The target was a DUF488 domain-containing protein from Nitrospirota.

Target sequence: MRLITRSFDNIPPEDQGYTVYAISTTKPQRYRDVTILWLFVPTYDAQIEYNKTKDSNKLNERMITILKHRASAIEDWVKSNSNAKICLVCWENLASCHRKLVADAIREAGEKAGVSVIVDIG

Starting nanobody, numbered sequentially along the chain: QVQLVESGGGLVRTGGSLRLSCAASGSNSSFSLFKWYRQAPGLQREWIATIEDDDSIYYASSVEGRFTGSRENEETVYLYLNNLEPEDTAVYYCEVLDAVSNRFYWGQGTQVTVSS

Predicted structure:
Amino acid sequence: MRLITRSFDNIPPEDQGYTVYAISTTKPQRYRDVTILWLFVPTYDAQIEYNKTKDSNKLNERMITILKHRASAIEDWVKSNSNAKICLVCWENLASCHRKLVADAIREAGEKAGVSVIVDIG
Amino acid sequence: QVQLVESGGGLVRTGGSLRLSCAASGSNSSFSLFKWYRQAPGLQREWIATIEDDDSIYYASSVEGRFTGSRENEETVYLYLNNLEPEDTAVYYCEVLDAVSNRFYWGQGTQVTVSS
């Protein structure tokens, strides 16, 4: 599995062969057709709390817990995508570790599943 | 193929209680993000509860305090309907995400009828 993470402004060209998924429920209008990968989206209440407080540290704490609860599902997803080239995208202005946290969870799941995961965080 | 089956509906008097069940099944599937909806005759489908993987549960204001969700395991969730009123009469639907396919699936629904 080859995994990259990017902002919406840095999606690789189509000819590089990446399947692109958004890991945010909101997307720029230009990218409204990008498929959401729901497994890595924050829970509903985590999104509501962030929208009210704008507390990125709290959202990241929530995401760590969410990804731990989803660990079995992430491992199954990694097994099903073991030969895939995947680009995960979210908003540039999240200096959040959200896409980094997701990439780390995928790497850990790959180690547990015996799947090679090559990761490039950007 | 993923299948999702709701059960536990029935006829109950005002003030009564019911337990709805939602069971997901499928090979090569990993079920996440269970949601409950209802649809009364002639109305749009209404979201009523979400059951997340982290055991967090969220309710629409119309049912908060009366309905309680729970998760038994990765494949089965419940919705406990308490203090039922005639306006709670609807077909109740469950929705689930299969995380492996990244697709949402719906059941056929279960009828709840609340008599005065």

All structures and binding changes described here were computed from predicted interfaces, and none was measured.

## Trial 1

Ser30→Trp/Glu52→Tyr replaced a CDR1 serine lying against target Ala73 and a CDR2 glutamate that touched target Thr43, hydrogen-bonded to the Tyr44 backbone and formed a salt bridge with Arg70. Next to the starting design, the variant was predicted to bind about equally well. In a shifted pose, Trp30 covered target His69, Arg70 and Ala73, while Tyr52 kept only packing contacts. Added surface may have offset the lost polar bonds.

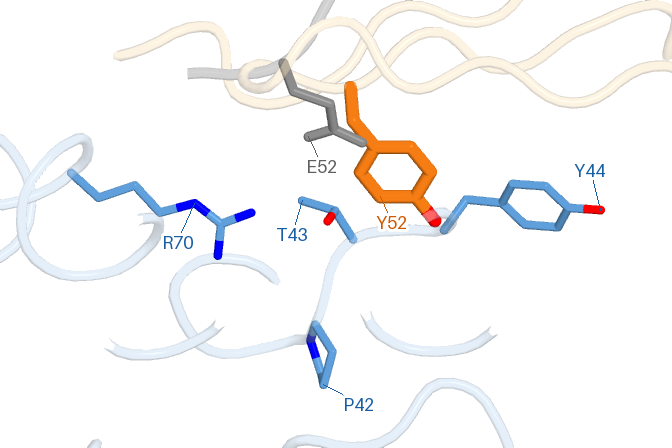
Glu52→Tyr near target Thr43, Tyr44 and Arg70, with the old side chain gray, the new one orange and target residues blue. Dashes in these pictures mark polar contacts in a single prediction; the discussion ignores those that don't recur across predictions.

## Trial 2

Ser30→Asn/Tyr58→Trp altered the same serine and a CDR2 tyrosine resting on target Tyr44 and Asp45. The computed comparison was roughly a tie, and the starting design remained the parent. Asn30 hydrogen-bonded to target Asp76, and Trp58 moved onto target Arg62, Thr65 and His69. The shifted pose cost two salt bridges, perhaps cancelling these gains.

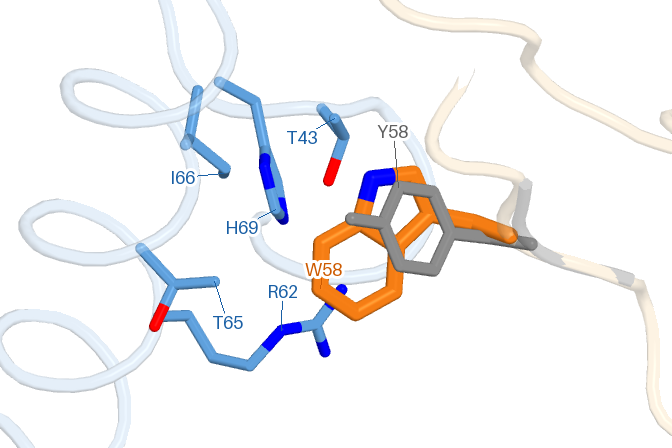
Tyr58→Trp near target Arg62, Thr65 and His69, with the old binder laid onto the new pose.

## Trial 3

Glu52→Asp/Tyr58→Thr shortened the residue bridging to target Arg70 and the one lying on target Tyr44 and Asp45. The model indicated improved binding, and the variant became the parent. Asp52 gave up the salt bridge but kept its backbone bond to target Tyr44, and Thr58 additionally reached target Ile48. The smaller side chains probably let CDR2 reseat, since binder Thr50 now met target Tyr44 and binder Ser56 hydrogen-bonded to target Asp45.

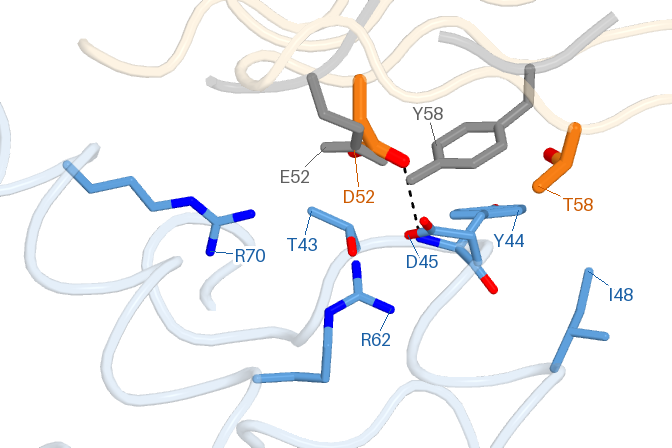
Glu52→Asp/Tyr58→Thr near target Thr43, Tyr44, Asp45 and Ile48.

## Trial 4

Asp52→Asn/Phe104→Arg removed the charge beside target Thr43 and Tyr44, along with the CDR3 ring lying on target Trp38. In the model, this appeared to leave the binder worse at binding. The pose changed, and neither new residue held a steady contact. Losing the aromatic pairing was a plausible cause, although the two mutations were not separated.

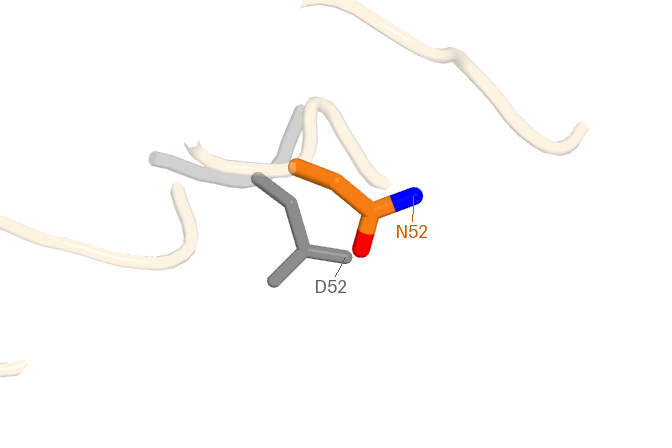
Asp52→Asn, with the old binder laid onto the new pose and no target residue close enough to draw.

## Trial 5

Leu33→Ile/Thr58→Tyr changed a CDR1 residue without steady contacts and the threonine touching target Tyr44, Asp45 and Ile48. Versus the parent, the variant was predicted to bind worse. Ile33 remained uninvolved, Tyr58 missed target Ile48, and binder Ser56 lost its hydrogen bond. Some starting contacts returned, suggesting that the bulky ring partly undid the reseating of CDR2.

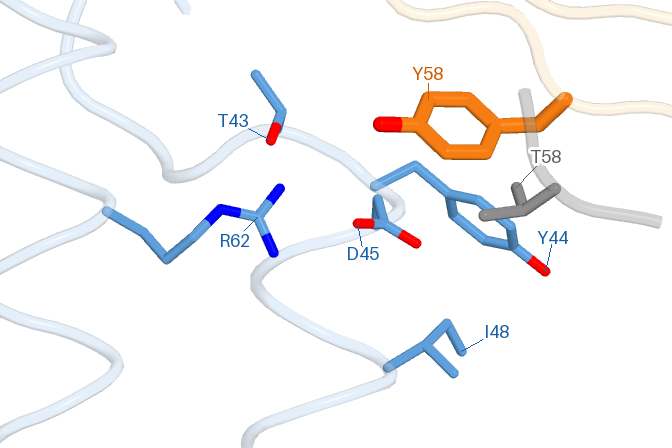
Thr58→Tyr near target Tyr44, Asp45 and Ile48.

## Trial 6

Asp52→Gln/Asp53→Tyr replaced two CDR2 acids, the first contacting target Thr43 and Tyr44, the second making a backbone hydrogen bond to target His69 and a salt bridge with Arg70. The variant was a far weaker predicted binder than the parent. It could not be placed reliably on the target, possibly because neither new residue could balance the arginine's charge.

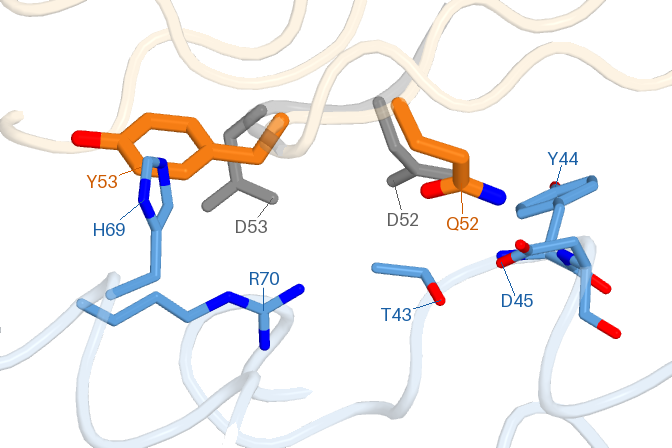
Asp52→Gln/Asp53→Tyr near target Tyr44, His69 and Arg70, with the variant laid onto the parent's pose.

## Trial 7

Asp54→Met/Ala99→Leu replaced a CDR2 acid close to the like-charged target Asp45 and a CDR3 alanine without steady contacts. Next to the parent, the variant was predicted to bind better, and it was carried forward. Met54 settled on target Ile66 and His69, and Leu99 reached target Trp38, Leu39 and Arg70. Relieved repulsion and added hydrophobic burial could both have helped, outweighing the loss of binder Asp52's hydrogen bond.

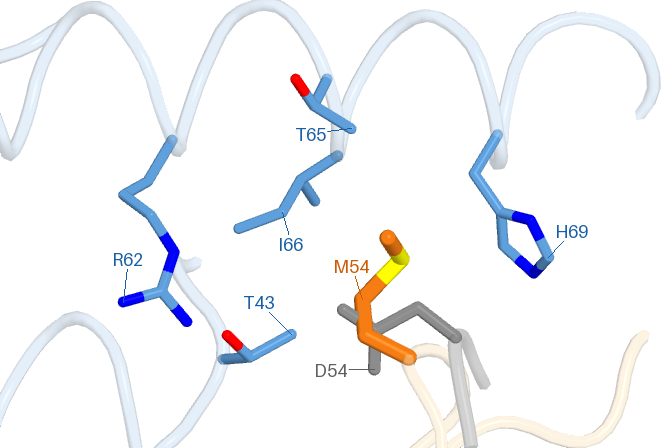
Asp54→Met near target Ile66 and His69.

## Trial 8

Asp53→Asn/Asn102→Ser altered the partner of target Arg70 and a CDR3 asparagine that touched target Leu37 and hydrogen-bonded to the backbone of Ile36 and Trp38. The computed comparison gave the parent a large advantage. No reliable pose emerged. Though conservative, the mutations removed a charge and shortened a hydrogen-bonding side chain, probably weakening two anchors at once.

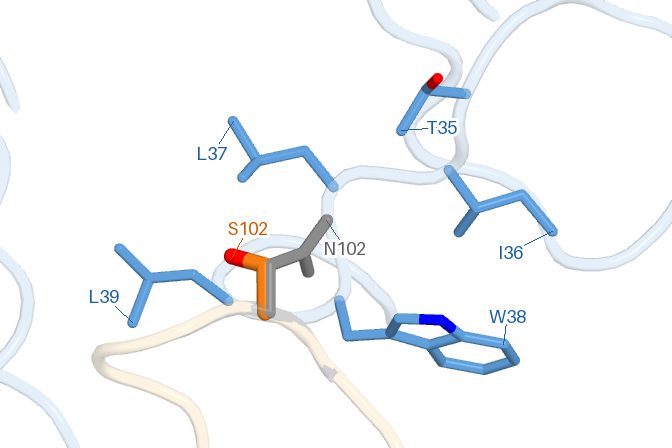
Asn102→Ser near target Ile36, Leu37 and Trp38, with the variant laid onto the parent's pose.

## Trial 9

Leu33→Ile/Asp98→Phe changed a residue that only grazed target Tyr44 and a CDR3 acid without steady contacts. The model indicated improved binding, making this variant the parent. Ile33 merely brushed target Arg70 and Phe98 made no steady contact, but binder Phe31 now lay against target His69, Arg70 and Ala73. The benefit was probably indirect, perhaps through rearrangement of the binder's loops.

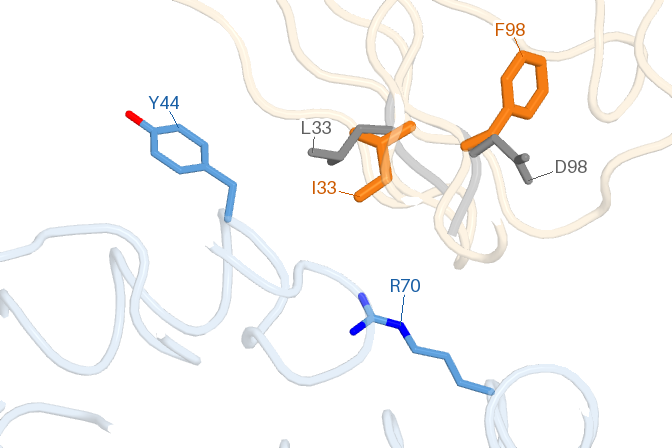
Leu33→Ile/Asp98→Phe, with target Tyr44 and Arg70.

## Trial 10

Phe34→Lys/Asp52→Ser replaced a CDR1 residue lacking steady contacts and the aspartate that touched target Thr43 near Asp45. In the model, this appeared to leave binding little changed, so the parent was kept. Lys34 made no steady contact and Ser52 still touched target Thr43, suggesting that position 52 did not need a charge here.

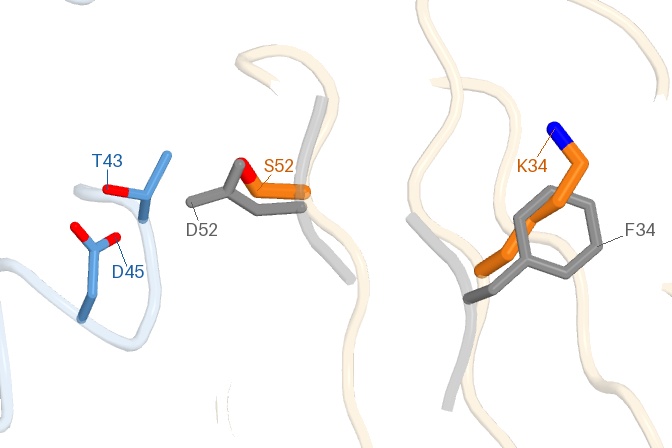
Phe34→Lys/Asp52→Ser, with target Thr43 and Asp45.

## Trial 11

Thr58→Met/Asn102→Val altered the threonine on target Tyr44 and the asparagine bonded to the backbone of target Ile36 and Trp38. Versus the parent, the variant was predicted to bind far worse. Met58 kept its contact, although framework Trp47 lost its own with that tyrosine, and Val102 moved to target Tyr21 and Thr35. Valine's side chain cannot hydrogen-bond, which probably cost CDR3 its hold on this target loop.

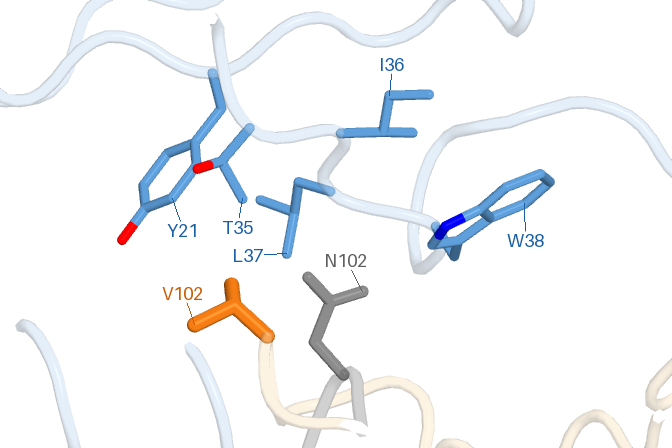
Asn102→Val near target Tyr21, Thr35, Ile36 and Trp38.

## Trial 12

Asp52→Glu/Asp53→Gly lengthened the acid on target Thr43 and removed the side chain paired with target Arg70. The variant was a much weaker predicted binder than the parent. Glu52 regained the backbone bond to target Tyr44, but Gly53 held no steady contact and binder Met54 left target Ile66 and His69. An acid at 52 apparently could not substitute for one at 53.

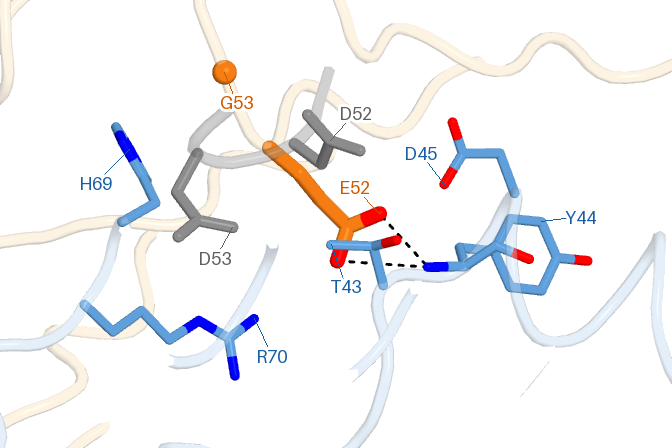
Asp52→Glu/Asp53→Gly near target Tyr44, His69 and Arg70.

## Trial 13

Asp52→His/Phe104→Leu changed the residues lying against target Thr43 and Trp38, respectively. Next to the parent, the variant was predicted to bind far worse. His52 moved to target Tyr44, binder Trp47 and Ser56 lost their contacts, and Leu104 made none steadily. Crowding in CDR2 and the missing ring in CDR3 could each have contributed.

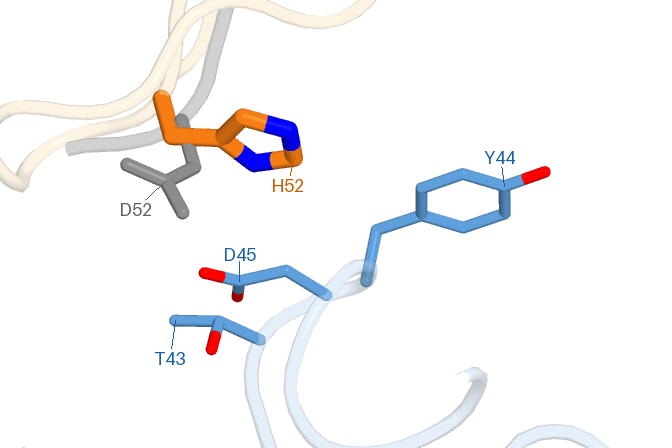
Asp52→His near target Thr43, Tyr44 and Asp45.

## Trial 14

Ser56→His/Phe104→Trp enlarged the serine hydrogen-bonded to target Asp45 and the ring on target Trp38. The computed comparison was about even, and the parent stayed. His56 kept the hydrogen bond with some added packing, and Trp104 still lay on the target tryptophan. Both apparently preserved the existing roles without gaining from their size.

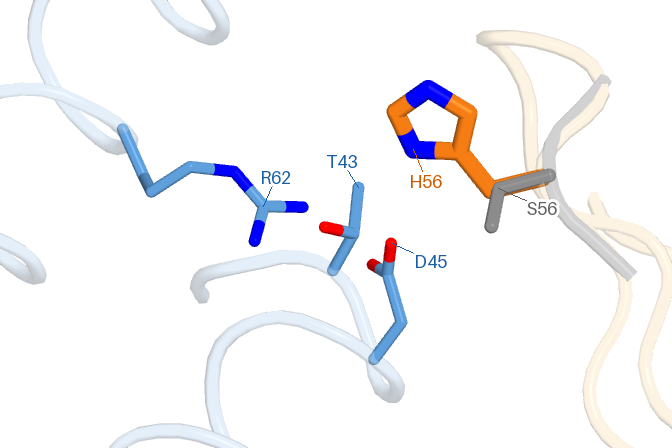
Ser56→His near target Asp45.

## Trial 15

Asp53→Tyr/Ser56→Lys replaced the polar partners of target Arg70 and Asp45, respectively. The model indicated greatly impaired binding. Tyr53 packed against target His69 and Arg70 and hydrogen-bonded to their backbone, while Lys56 formed a salt bridge with target Asp45. These contacts apparently did not repay the lost Arg70 salt bridge and the lost packing of binder Trp47 and Asp52.

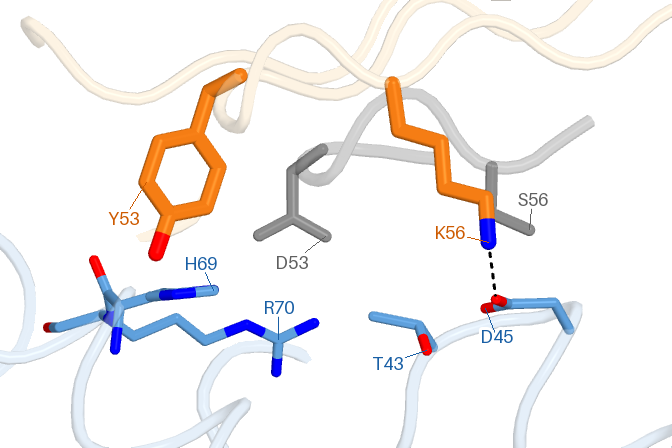
Asp53→Tyr/Ser56→Lys near target Asp45, His69 and Arg70.

## Trial 16

Phe31→Tyr/Asp53→His altered the ring on target His69, Arg70 and Ala73 and the acid paired with that arginine. In the model, this appeared to leave the binder far worse at binding. Tyr31 slid to target Ser72 and Ala73, and His53 touched target Arg70 without a salt bridge. Every replacement of Asp53 had accompanied a large predicted loss, implicating its charge, though none was tested alone.

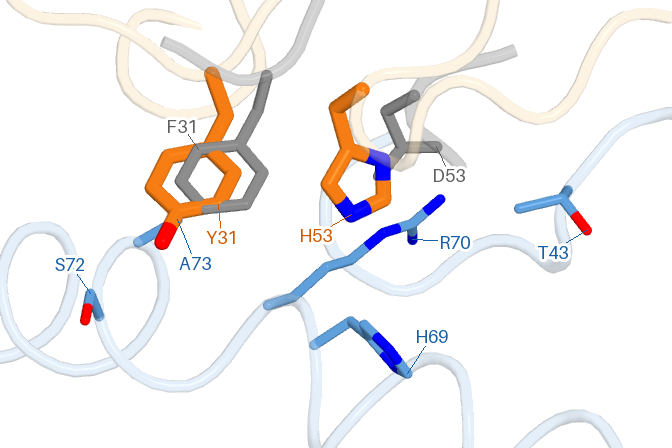
Phe31→Tyr/Asp53→His near target His69, Arg70, Ser72 and Ala73.

## Trial 17

Thr50→Glu/Val100→Tyr changed a CDR2 residue on target Tyr44 and a CDR3 residue on target Ala73. Versus the parent, the variant was predicted to bind about equally well and was not adopted. Glu50 kept its contact, while Tyr100 reached target Asp76 and Trp77 and hydrogen-bonded to Ser80. The contacts did not explain why this brought no gain.

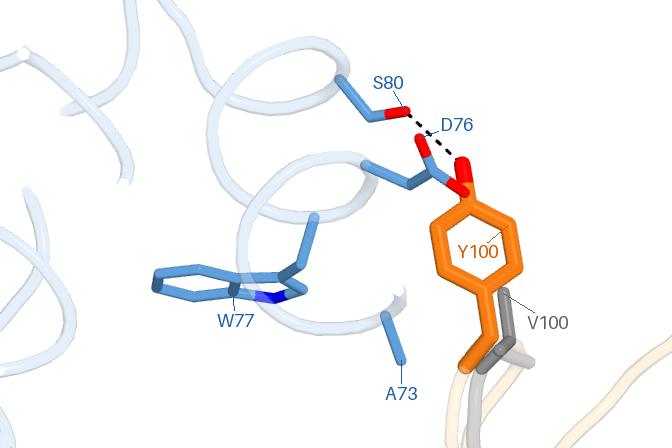
Val100→Tyr near target Ala73, Asp76, Trp77 and Ser80.

## Trial 18

Ile33→Val/Phe104→Tyr trimmed the residue brushing target Arg70 and added a hydroxyl to the ring on target Trp38. The variant was little different from the parent in predicted binding, and the parent was retained. Val33 lost its marginal contact, and Tyr104 both packed against and hydrogen-bonded to target Trp38. The ring seemed to matter more than the extra bond.

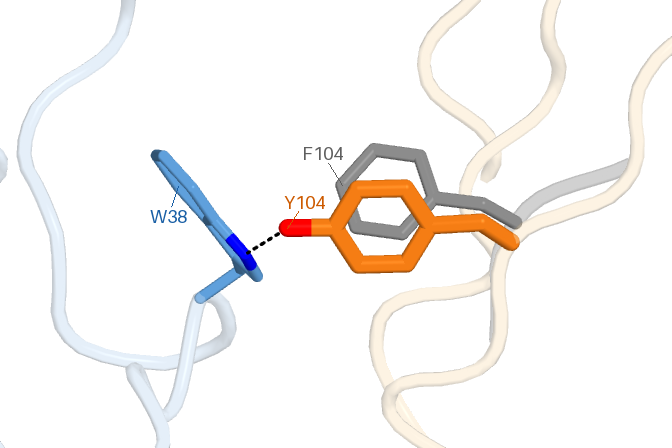
Phe104→Tyr beside target Trp38.

## Trial 19

Thr50→Glu/Asp52→Tyr altered the residues on target Tyr44 and Thr43, respectively. Next to the parent, the variant was predicted to bind worse. Tyr52 spread across target Thr43, Tyr44 and Asp45, leaving Glu50 only grazing the target tyrosine. Each mutation had appeared in an earlier tie, so together they may have competed for space.

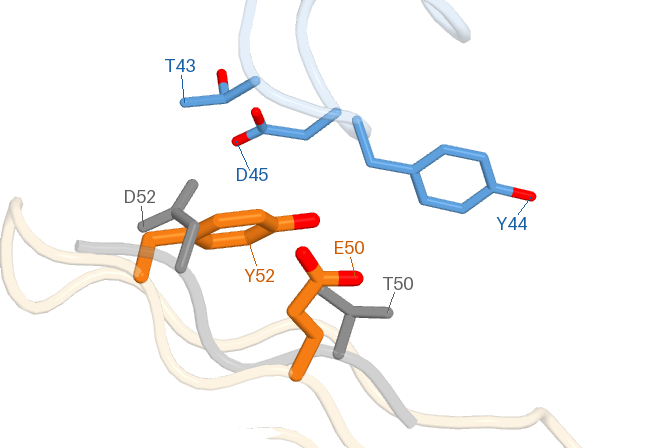
Thr50→Glu/Asp52→Tyr near target Thr43, Tyr44 and Asp45.

## What the target wants from a binder

The best design came from trial 9 and carried Leu33→Ile/Glu52→Asp/Asp54→Met/Tyr58→Thr/Asp98→Phe/Ala99→Leu. Its interface was modelled with confidence, and its predicted binding was far better than that of the start.

Final sequence: QVQLVESGGGLVRTGGSLRLSCAASGSNSSFSIFKWYRQAPGLQREWIATIDDMDSITYASSVEGRFTGSRENEETVYLYLNNLEPEDTAVYYCEVLFLVSNRFYWGQGTQVTVSS

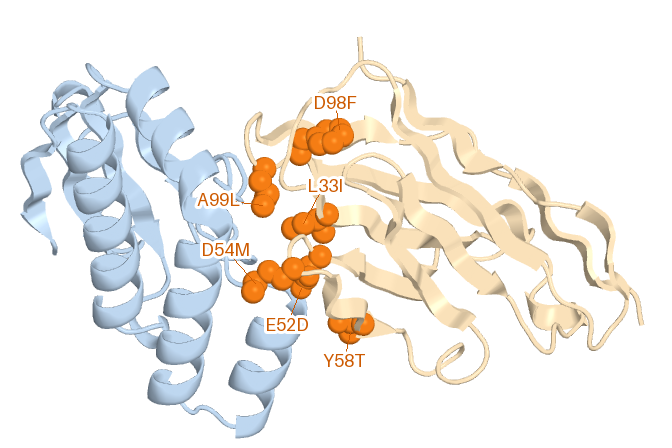
The final complex, with the target pale blue, the binder pale orange and side chains differing from the start as orange spheres.

Because mutations came in pairs, individual preferences were inferred. The predictions most consistently favored two polar anchors on the binder: Asp53, paired with target Arg70, and Asn102, hydrogen-bonded to the loop backbone at target Ile36 and Trp38. Around these they favored hydrophobic packing, with Phe31 and Met54 on the target helix spanning Ile66 to Ala73, Leu97 and Leu99 on target Trp38, and an aromatic residue at 104, whether Phe, Tyr or Trp.

At target Thr43, Tyr44 and Asp45, the predictions favored compact residues at binder positions 52 and 58 and a neutral hydrogen-bond donor at 56, with Trp47 and Thr50 resting on the target tyrosine. They argued against replacing either anchor, removing the ring at 104, keeping an acid at 54 near target Asp45, or crowding this part of CDR2.